The target is a DNA-entry nuclease from the Bacillaceae, or possibly one domain of it. The site is a largely helical surface bordered by loops, and the binder is a nanobody.

Target sequence: MEVQYDAQDRMKYHPDYHPNHKKPYTTRELAYICKYYGFGKVKGVALSLGRTETTIRQLVNVLRKNETFEKYKAMGE

Starting nanobody: QVQLVESGGGSVQAGGSLRLSCAASGYLSSDRWIAWFRQAPGKGDERVAVIDIGDGYTNYADSVKGRFTISQDNAKNTVYLQMNSLKPEDTALYYCASLGLDSYGLPEGNWGQGTQVTVSS

In silico complex, binder last:
């Protein structure tokens, strides 16, 4: 399967790079995402977790809306 | 939905001890963190201690390490914060937060109203 990118230069779903796509998050994943999201490293975070950058960004929007983002960030994982 | 009620706050002299309780009720997923936060006047929230109720992992803020201990009672759905060697700087509103998944598998967070801790010199 060929690697493809969207209009925002984000890698589209690819089974070799995103094995955790659509799997439930763990609390450790959520803390890790929130710790590093603000450092401009979303592409690296997404790849290390086997998830697309788009789904990580959508998740963060949800965590900000329900006011848990800063709490997860404070967990320090 | 998870509900959290804190208790055990009060006034104590420097060097004293207090034990806070965080009673949790409602749906509790097994992959869940309970954390104590504190809010001093004019300051942002500080995460004081955290416990992963599934595997027992704990972590502490440097400012309380060695003085505070977080623990859980599996039979009572209760998390404790034992605070020893208290300092005036520990004066704050202490509240607990629960971070995990709801019954639909979506991320959720809940926290209580808090319990006041006041440490006089």
């Amino acid at each position: 399967m060929e690697v493809q990118y969207d209009a925002q230069d984000r890698m589209k779903y690819h089974p070799d790079y995103h094995p955790n796509h659509k799997k439930p998050y763990t609390t450790r994943e959520l803390a890790y995402i929130c710790k590093y999201y603000g450092f401009g490293k979303v592409k690296g975070v997404a790849l290390s977790l086997g998830r697309t950058e788009t789904t990580i960004r959508q998740l963060v929007n949800v965590l900000r809306k329900n006011e848990t983002f800063e709490k997860y960030k404070a967990m320090g994982e | 939905q998870v509900q959290l009620v804190e208790s055990g706050g009060g006034s104590v002299q420097a060097g004293g001890s207090l034990r806070l309780s965080c009673a949790a009720s409602g749906y509790l997923s097994s992959d869940r963190w309970i954390a104590w936060f504190r809010q001093a006047p004019g300051k942002g929230d500080e995460r004081v201690a955290v416990i992963d109720i599934g595997d027992g992992y704990t972590n502490y803020a440097d400012s309380v390490k060695g003085r505070f201990t977080i623990s859980q009672d599996n039979a009572k759905n209760t998390v404790y914060l034992q605070m020893n060697s208290l300092k005036p700087e520990d004066t704050a509103l202490y509240y607990c937060a629960s971070l995990g998944l709801d019954s639909y598998g979506l991320p959720e967070g809940n926290w209580g109203q808090g319990t006041q801790v006041t440490v006089s010199s």

Residues are numbered sequentially along each chain, not by an antibody scheme. All structures and outcomes here are computed predictions, and none comes from an assay. Each mutant is built on the best design so far, called the baseline, and compared with it.

The first mutant is Asp31Glu+Gly100Tyr. In the binder's CDR1, Asp31 packs against target Thr27 and hydrogen-bonds to it, backbone included; in CDR3, the backbone of Gly100 hydrogen-bonds to target Tyr72. The pair is predicted to underperform the baseline by far, and no reliable pose emerges. Glutamate may overreach its partner, or tyrosine may not fit where there was no side chain.

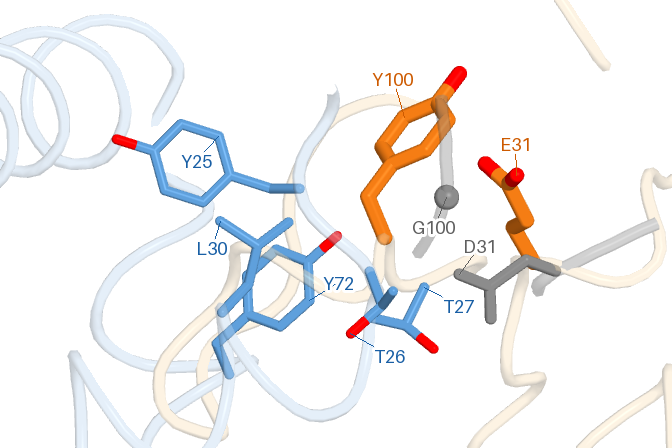
Asp31Glu+Gly100Tyr on the baseline pose near target Thr27 and Tyr72, with old side chains gray, new ones orange and target residues blue. Here and below, any dashes link polar atoms that lie close in one sampled model; only those that persist from model to model count as bonds in the text.

Asp52Leu+Gly100Tyr repeats that tyrosine and replaces a CDR2 aspartate that forms a salt bridge with target Arg28. All told, this mutant is expected to bind far more weakly. Its placement is uncertain; leucine cannot pair with a charge, but the tyrosine shared with the previous mutant could be enough to explain the loss.

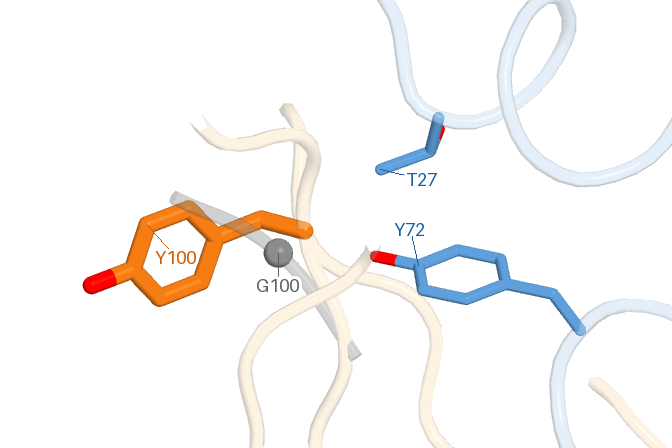
Gly100Tyr on the baseline pose, with target Thr27 and Tyr72.

Trp33Asp+Leu99Pro alters two broadly packed residues. Binder Trp33 lies against target Arg28, Ala31 and Met75, and binder Leu99 against target Thr68, Lys71, Tyr72 and Met75. The modelled interface is much worse than the baseline's, with no dependable pose. Both changes remove nonpolar surface that probably covers the target's methionine, and proline also constrains the backbone.

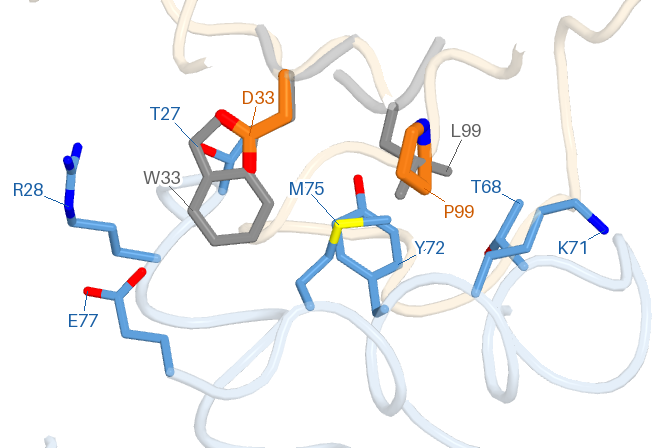
Trp33Asp+Leu99Pro on the baseline pose, with target Arg28, Tyr72 and Met75.

Leu99Phe+Pro107Asn changes the same leucine along with a CDR3 proline, which packs against target Leu30 and Leu63 and makes a backbone hydrogen bond to target Asn66. Predicted affinity turns out far lower. The model finds no convincing arrangement; a polar amide would be a poor partner for leucines, and phenylalanine may crowd its neighbors.

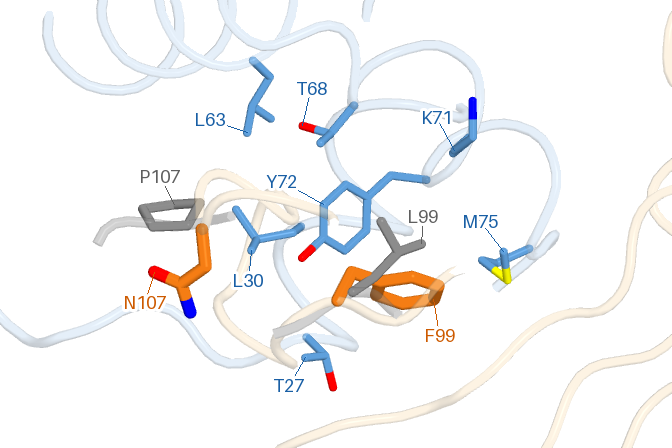
Leu99Phe+Pro107Asn on the baseline pose, with target Leu30, Leu63 and Tyr72.

Asp31Pro+Gly100Phe returns to the binder residues that hydrogen-bond to target Thr27 and Tyr72. In the prediction, the pair falls far short of the baseline and has no settled pose. Proline lacks aspartate's hydrogen-bonding side chain, while phenylalanine presumably needs much the same room as tyrosine.

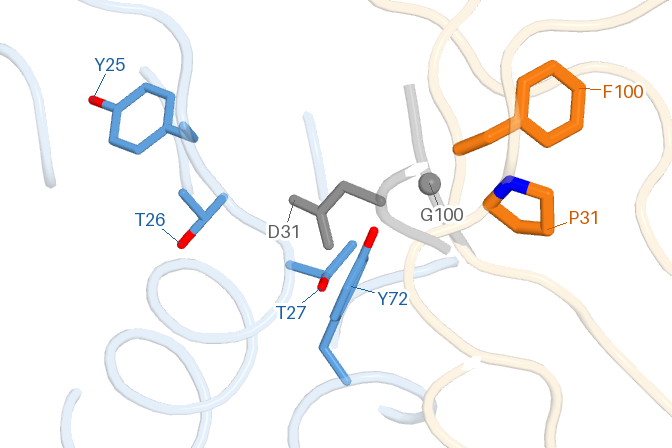
Asp31Pro+Gly100Phe on the baseline pose, with target Thr27 and Tyr72.

In Arg32Leu+Pro107Leu, the binder's arginine only grazes target Thr27, whereas its proline rests on target Leu30 and Leu63. Overall, the computed binding is much weaker, and the complex is poorly defined. Leucine keeps position 107 nonpolar, so proline's compact, rigid ring may matter, although the arginine change could also contribute.

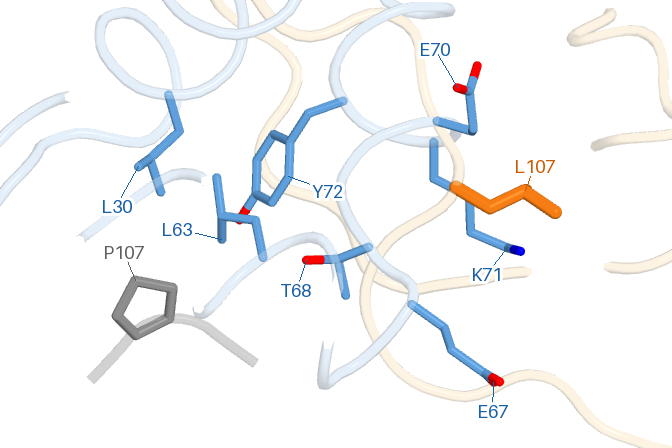
Pro107Leu on the baseline pose, with target Leu30, Leu63 and Tyr72.

Asp31Phe+Ala97Phe puts rings in place of the aspartate bonded to target Thr27 and a CDR3 alanine that touches target Lys71. The predicted interface is far poorer than the baseline's. No trustworthy pose results, perhaps because the polar anchor is gone or because a ring is too large for the alanine's space.

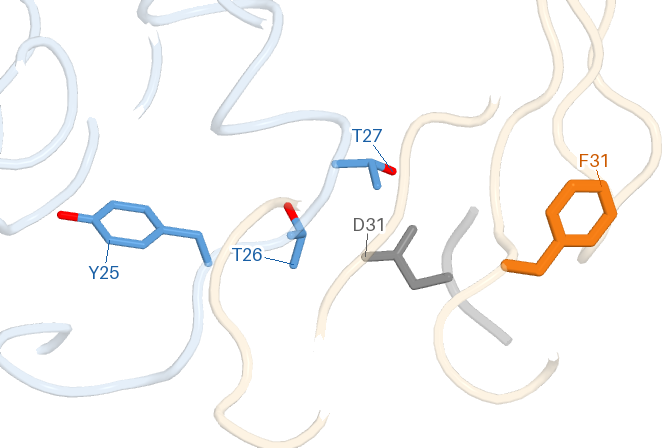
Asp31Phe on the baseline pose, with target Tyr25, Thr26 and Thr27.

Trp33Phe+Leu99Phe changes two binder residues that share target Met75 as a packing partner. Expected affinity drops sharply, and the binding geometry is unresolved. Both positions stay hydrophobic, which suggests that shape matters here as well as oiliness.

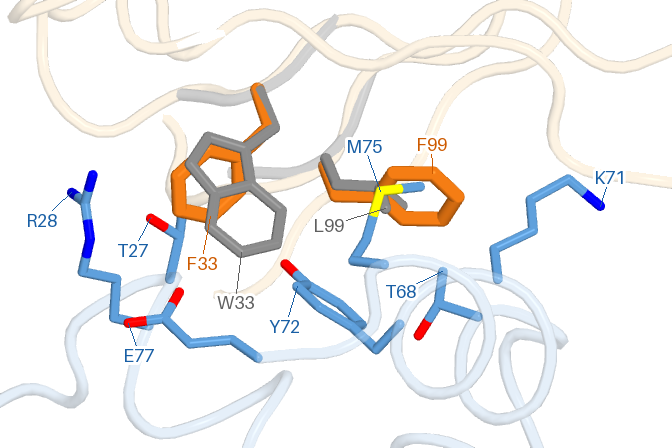
Trp33Phe+Leu99Phe on the baseline pose, with target Arg28, Tyr72 and Met75.

Asp31Arg+Leu99Phe reverses the charge beside target Thr27 and enlarges the leucine lying against target Lys71 and Tyr72. The combination is computed to trail the baseline by a wide margin. It lacks a reliable pose; arginine, long and mainly a hydrogen-bond donor, is unlikely to reproduce aspartate's bonds.

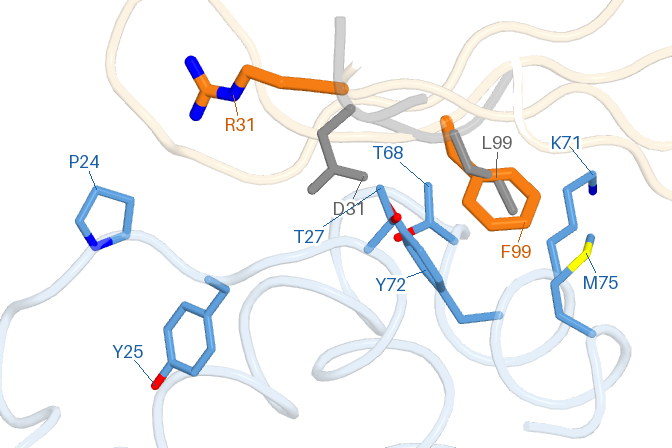
Asp31Arg+Leu99Phe on the baseline pose, with target Thr27, Tyr72 and Met75.

Ala35Asn+Leu99Thr introduces polar groups at two binder positions that contact target Met75. On balance, the mutant is predicted to bind far more weakly, with no clear placement. Burying an amide or hydroxyl against methionine would probably cost hydration and return little.

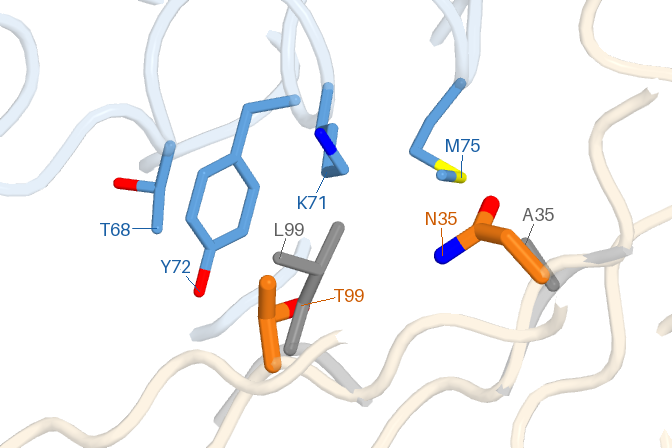
Ala35Asn+Leu99Thr on the baseline pose, with target Tyr72 and Met75.

Leu99Val+Leu101Ser shortens two CDR3 leucines, the first well packed around target Tyr72, the second just brushing target Tyr25. The computed interface is much inferior to the baseline's, and its pose is uncertain. Valine may not reach all of leucine's partners, and serine gives up nonpolar bulk.

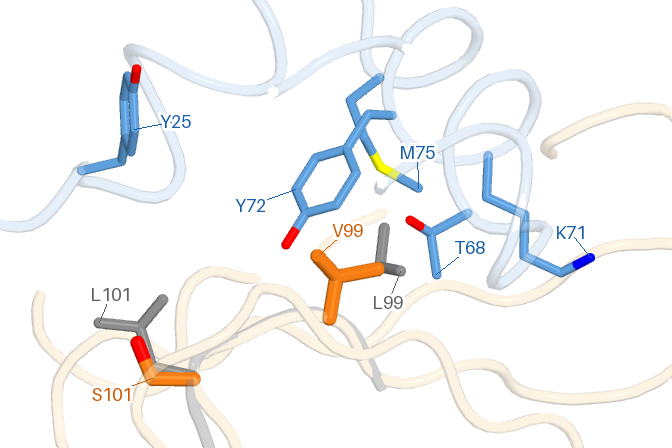
Leu99Val+Leu101Ser on the baseline pose, with target Tyr25, Tyr72 and Met75.

Leu101Asp+Glu108Asp involves only marginal contacts: binder Leu101 with target Tyr25, and binder Glu108 with target Asn66, Thr68 and Tyr72. Modelled affinity comes out far lower, without a credible pose. Such faint contacts do not explain the loss, though a charge at position 101 might be costly to bury.

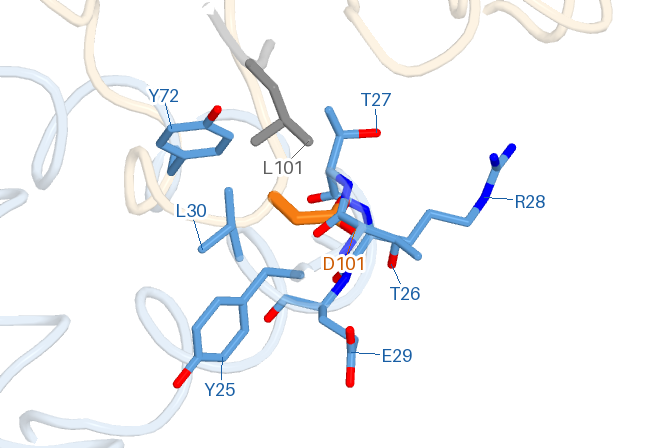
Leu101Asp on the baseline pose, with target Tyr25, Thr27 and Leu30.

Asp31Ile+Leu99Phe replaces the hydrogen-bonding partner of target Thr27 and the leucine that spans target Thr68 to Met75. These changes are predicted to rank far below the baseline. Again no pose is secure; isoleucine's side chain cannot hydrogen-bond, and the recurring phenylalanine remains a suspect.

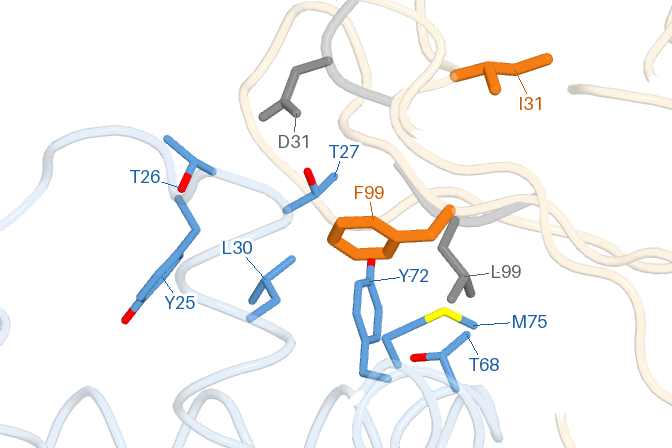
Asp31Ile+Leu99Phe on the baseline pose, with target Thr27, Tyr72 and Met75.

Gly100Asn+Leu101Asp changes the glycine bonded to target Tyr72 and the adjacent leucine that skims target Tyr25. Taken together, they leave a binder expected to hold far more weakly. The model cannot place it with confidence, possibly because asparagine crowds a close backbone approach or aspartate loses water without finding a partner.

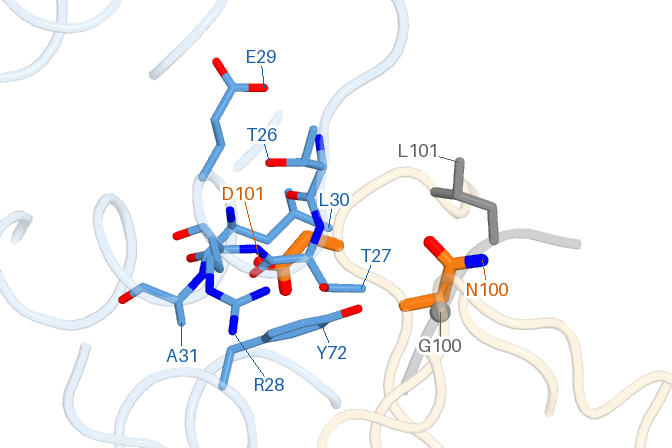
Gly100Asn+Leu101Asp on the baseline pose, with target Thr27, Leu30 and Tyr72.

Ala97Val+Leu101Ile alters the alanine against target Lys71 and the leucine at the edge of target Tyr25. The predicted interface is better than the baseline's. Val97 keeps the lysine contact, Ile101 now packs against target Thr27, and binder Asp31 gains a contact with target Thr26. Meanwhile, binder Tyr95 loses its packing on target Lys71, and binder Pro107 its backbone bond to target Asn66. Modest, branched nonpolar side chains may fill the space better or steady CDR3, though neither change can be credited alone. This mutant becomes the baseline.

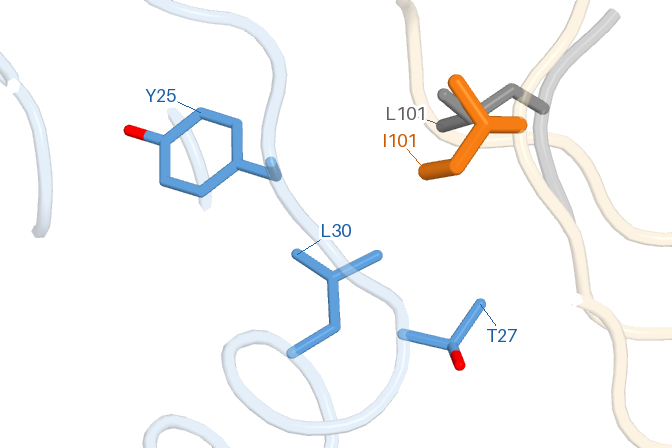
Leu101Ile, with target Tyr25, Thr27 and Leu30.

Next is Trp33Thr+Gly100Ala. In the new baseline, binder Trp33 hydrogen-bonds to target Thr27 and packs against it, Arg28 and Met75, while binder Gly100 only grazes target Thr27 and Tyr72. Computed affinity proves far lower, with no firm pose. Threonine probably covers too little of the ring's footprint, and even a methyl group may disturb a conformation that needs glycine.

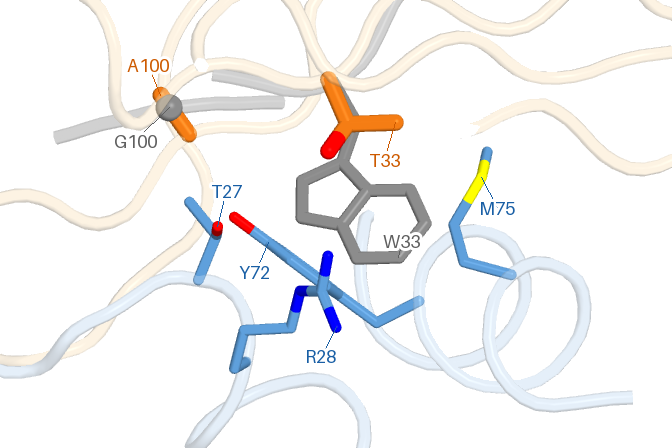
Trp33Thr+Gly100Ala on the baseline pose, with target Thr27, Arg28, Tyr72 and Met75.

Leu99Phe+Gly100Ser changes the leucine still packed against target Thr68, Lys71, Tyr72 and Met75, and the lightly touching glycine beside it. The pair is predicted to do far worse than the baseline, and its pose is unreliable. As with earlier changes at these positions, the likely difficulty is a stretch of CDR3 with little tolerance for other shapes.

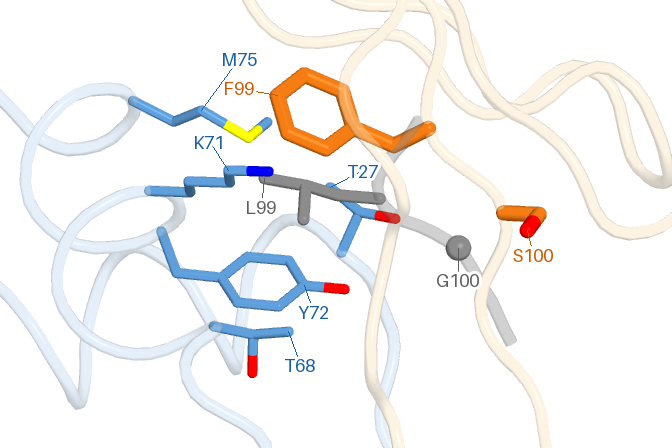
Leu99Phe+Gly100Ser, with target Thr68, Lys71, Tyr72 and Met75.

Trp33Tyr+Asp52Tyr replaces the tryptophan lying across target Thr27, Arg28 and Met75, and the aspartate salt-bridged to that arginine. All told, the mutant is expected to bind more strongly. Tyr33 keeps the tryptophan's packing partners but not its hydrogen bond, and Tyr52 trades the salt bridge for packing against Arg28. Aromatic faces suit arginine's flat, charged group, and binder Asp55 still supplies a salt bridge, which may make the trade affordable. The two contributions cannot be separated, and both tyrosines join the baseline.

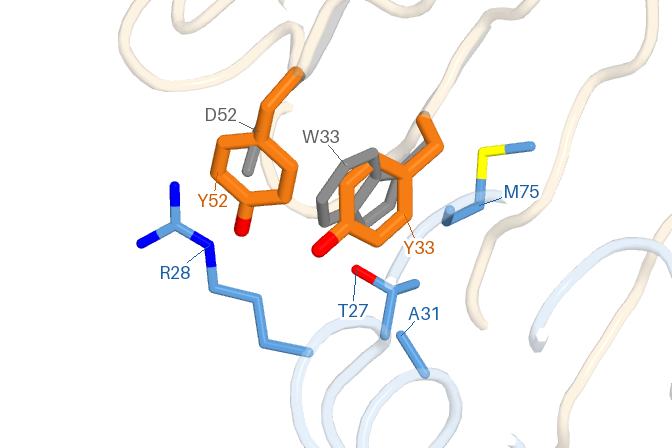
Trp33Tyr+Asp52Tyr, with target Thr27, Arg28, Ala31 and Met75.

Tyr33Leu+Glu108Asn exchanges the ring packed on target Thr27, Arg28 and Met75, and a glutamate that barely reaches target Tyr72. The modelled interface is worse than the baseline's. Leu33 only brushes target Thr27, Tyr72 and Met75, and Asn108 stays marginal near target Asn66, Thr68 and Tyr72. Backbone hydrogen bonds appear between binder Asp31, Gly100 and Pro107 and target Thr27, Tyr72 and Asn66 respectively, but Pro107 loses its packing on target Leu30. The lost packing plausibly outweighs the added bonds, and neither change is kept.

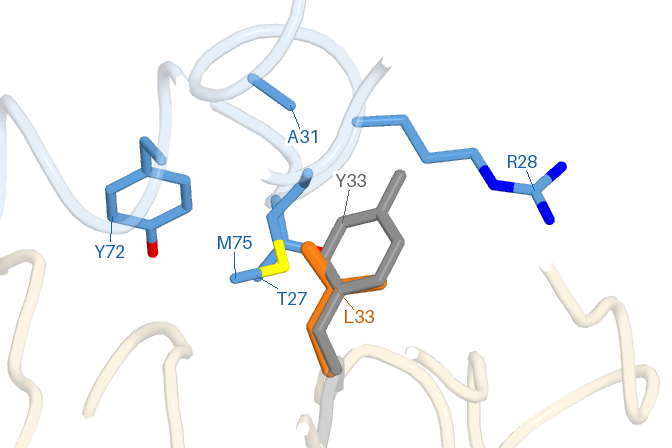
Tyr33Leu, with target Thr27, Arg28, Tyr72 and Met75.

The best design overall carries Trp33Tyr+Asp52Tyr+Ala97Val+Leu101Ile. It is predicted to bind far better than the starting nanobody, with a confidently modelled interface.

Final nanobody: QVQLVESGGGSVQAGGSLRLSCAASGYLSSDRYIAWFRQAPGKGDERVAVIYIGDGYTNYADSVKGRFTISQDNAKNTVYLQMNSLKPEDTALYYCVSLGIDSYGLPEGNWGQGTQVTVSS

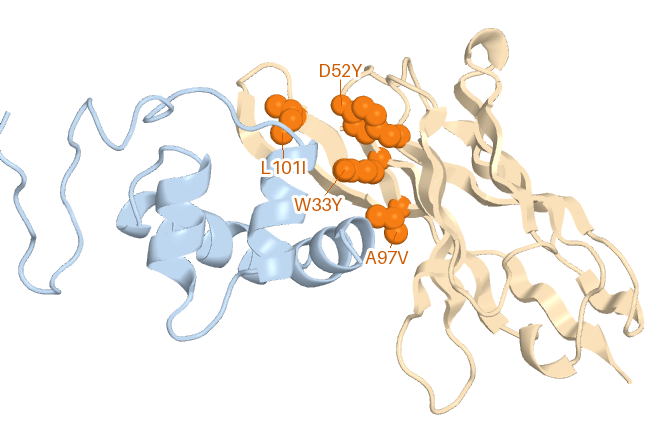
The final complex, with the target pale blue, the binder pale orange and the side chains that differ from the start as orange spheres.

The predictions favor close nonpolar packing around target Lys71, Tyr72 and Met75. Binder Leu99 touches all three, supported by Ala35 and Val50 at the methionine, Val97 and framework Trp111 at the lysine, and framework Phe37 at both. Framework Arg47 hydrogen-bonds to the backbone of target Ala74, and binder Pro107 covers target Leu30, Leu59 and Leu63. Around target Thr27 and Arg28, the preferred binder offers a short hydrogen-bond acceptor in Asp31, a branched hydrophobe in Ile101, tyrosine rings at 33 and 52, and a countercharge in Asp55.

The predictions argue against replacing binder Asp31, Leu99, Gly100 or Pro107, against small or nonaromatic side chains at 33, and against polar ones at 35 or 101. Because every mutant carries a pair of changes, these are patterns across combinations, and no position's effect is established alone.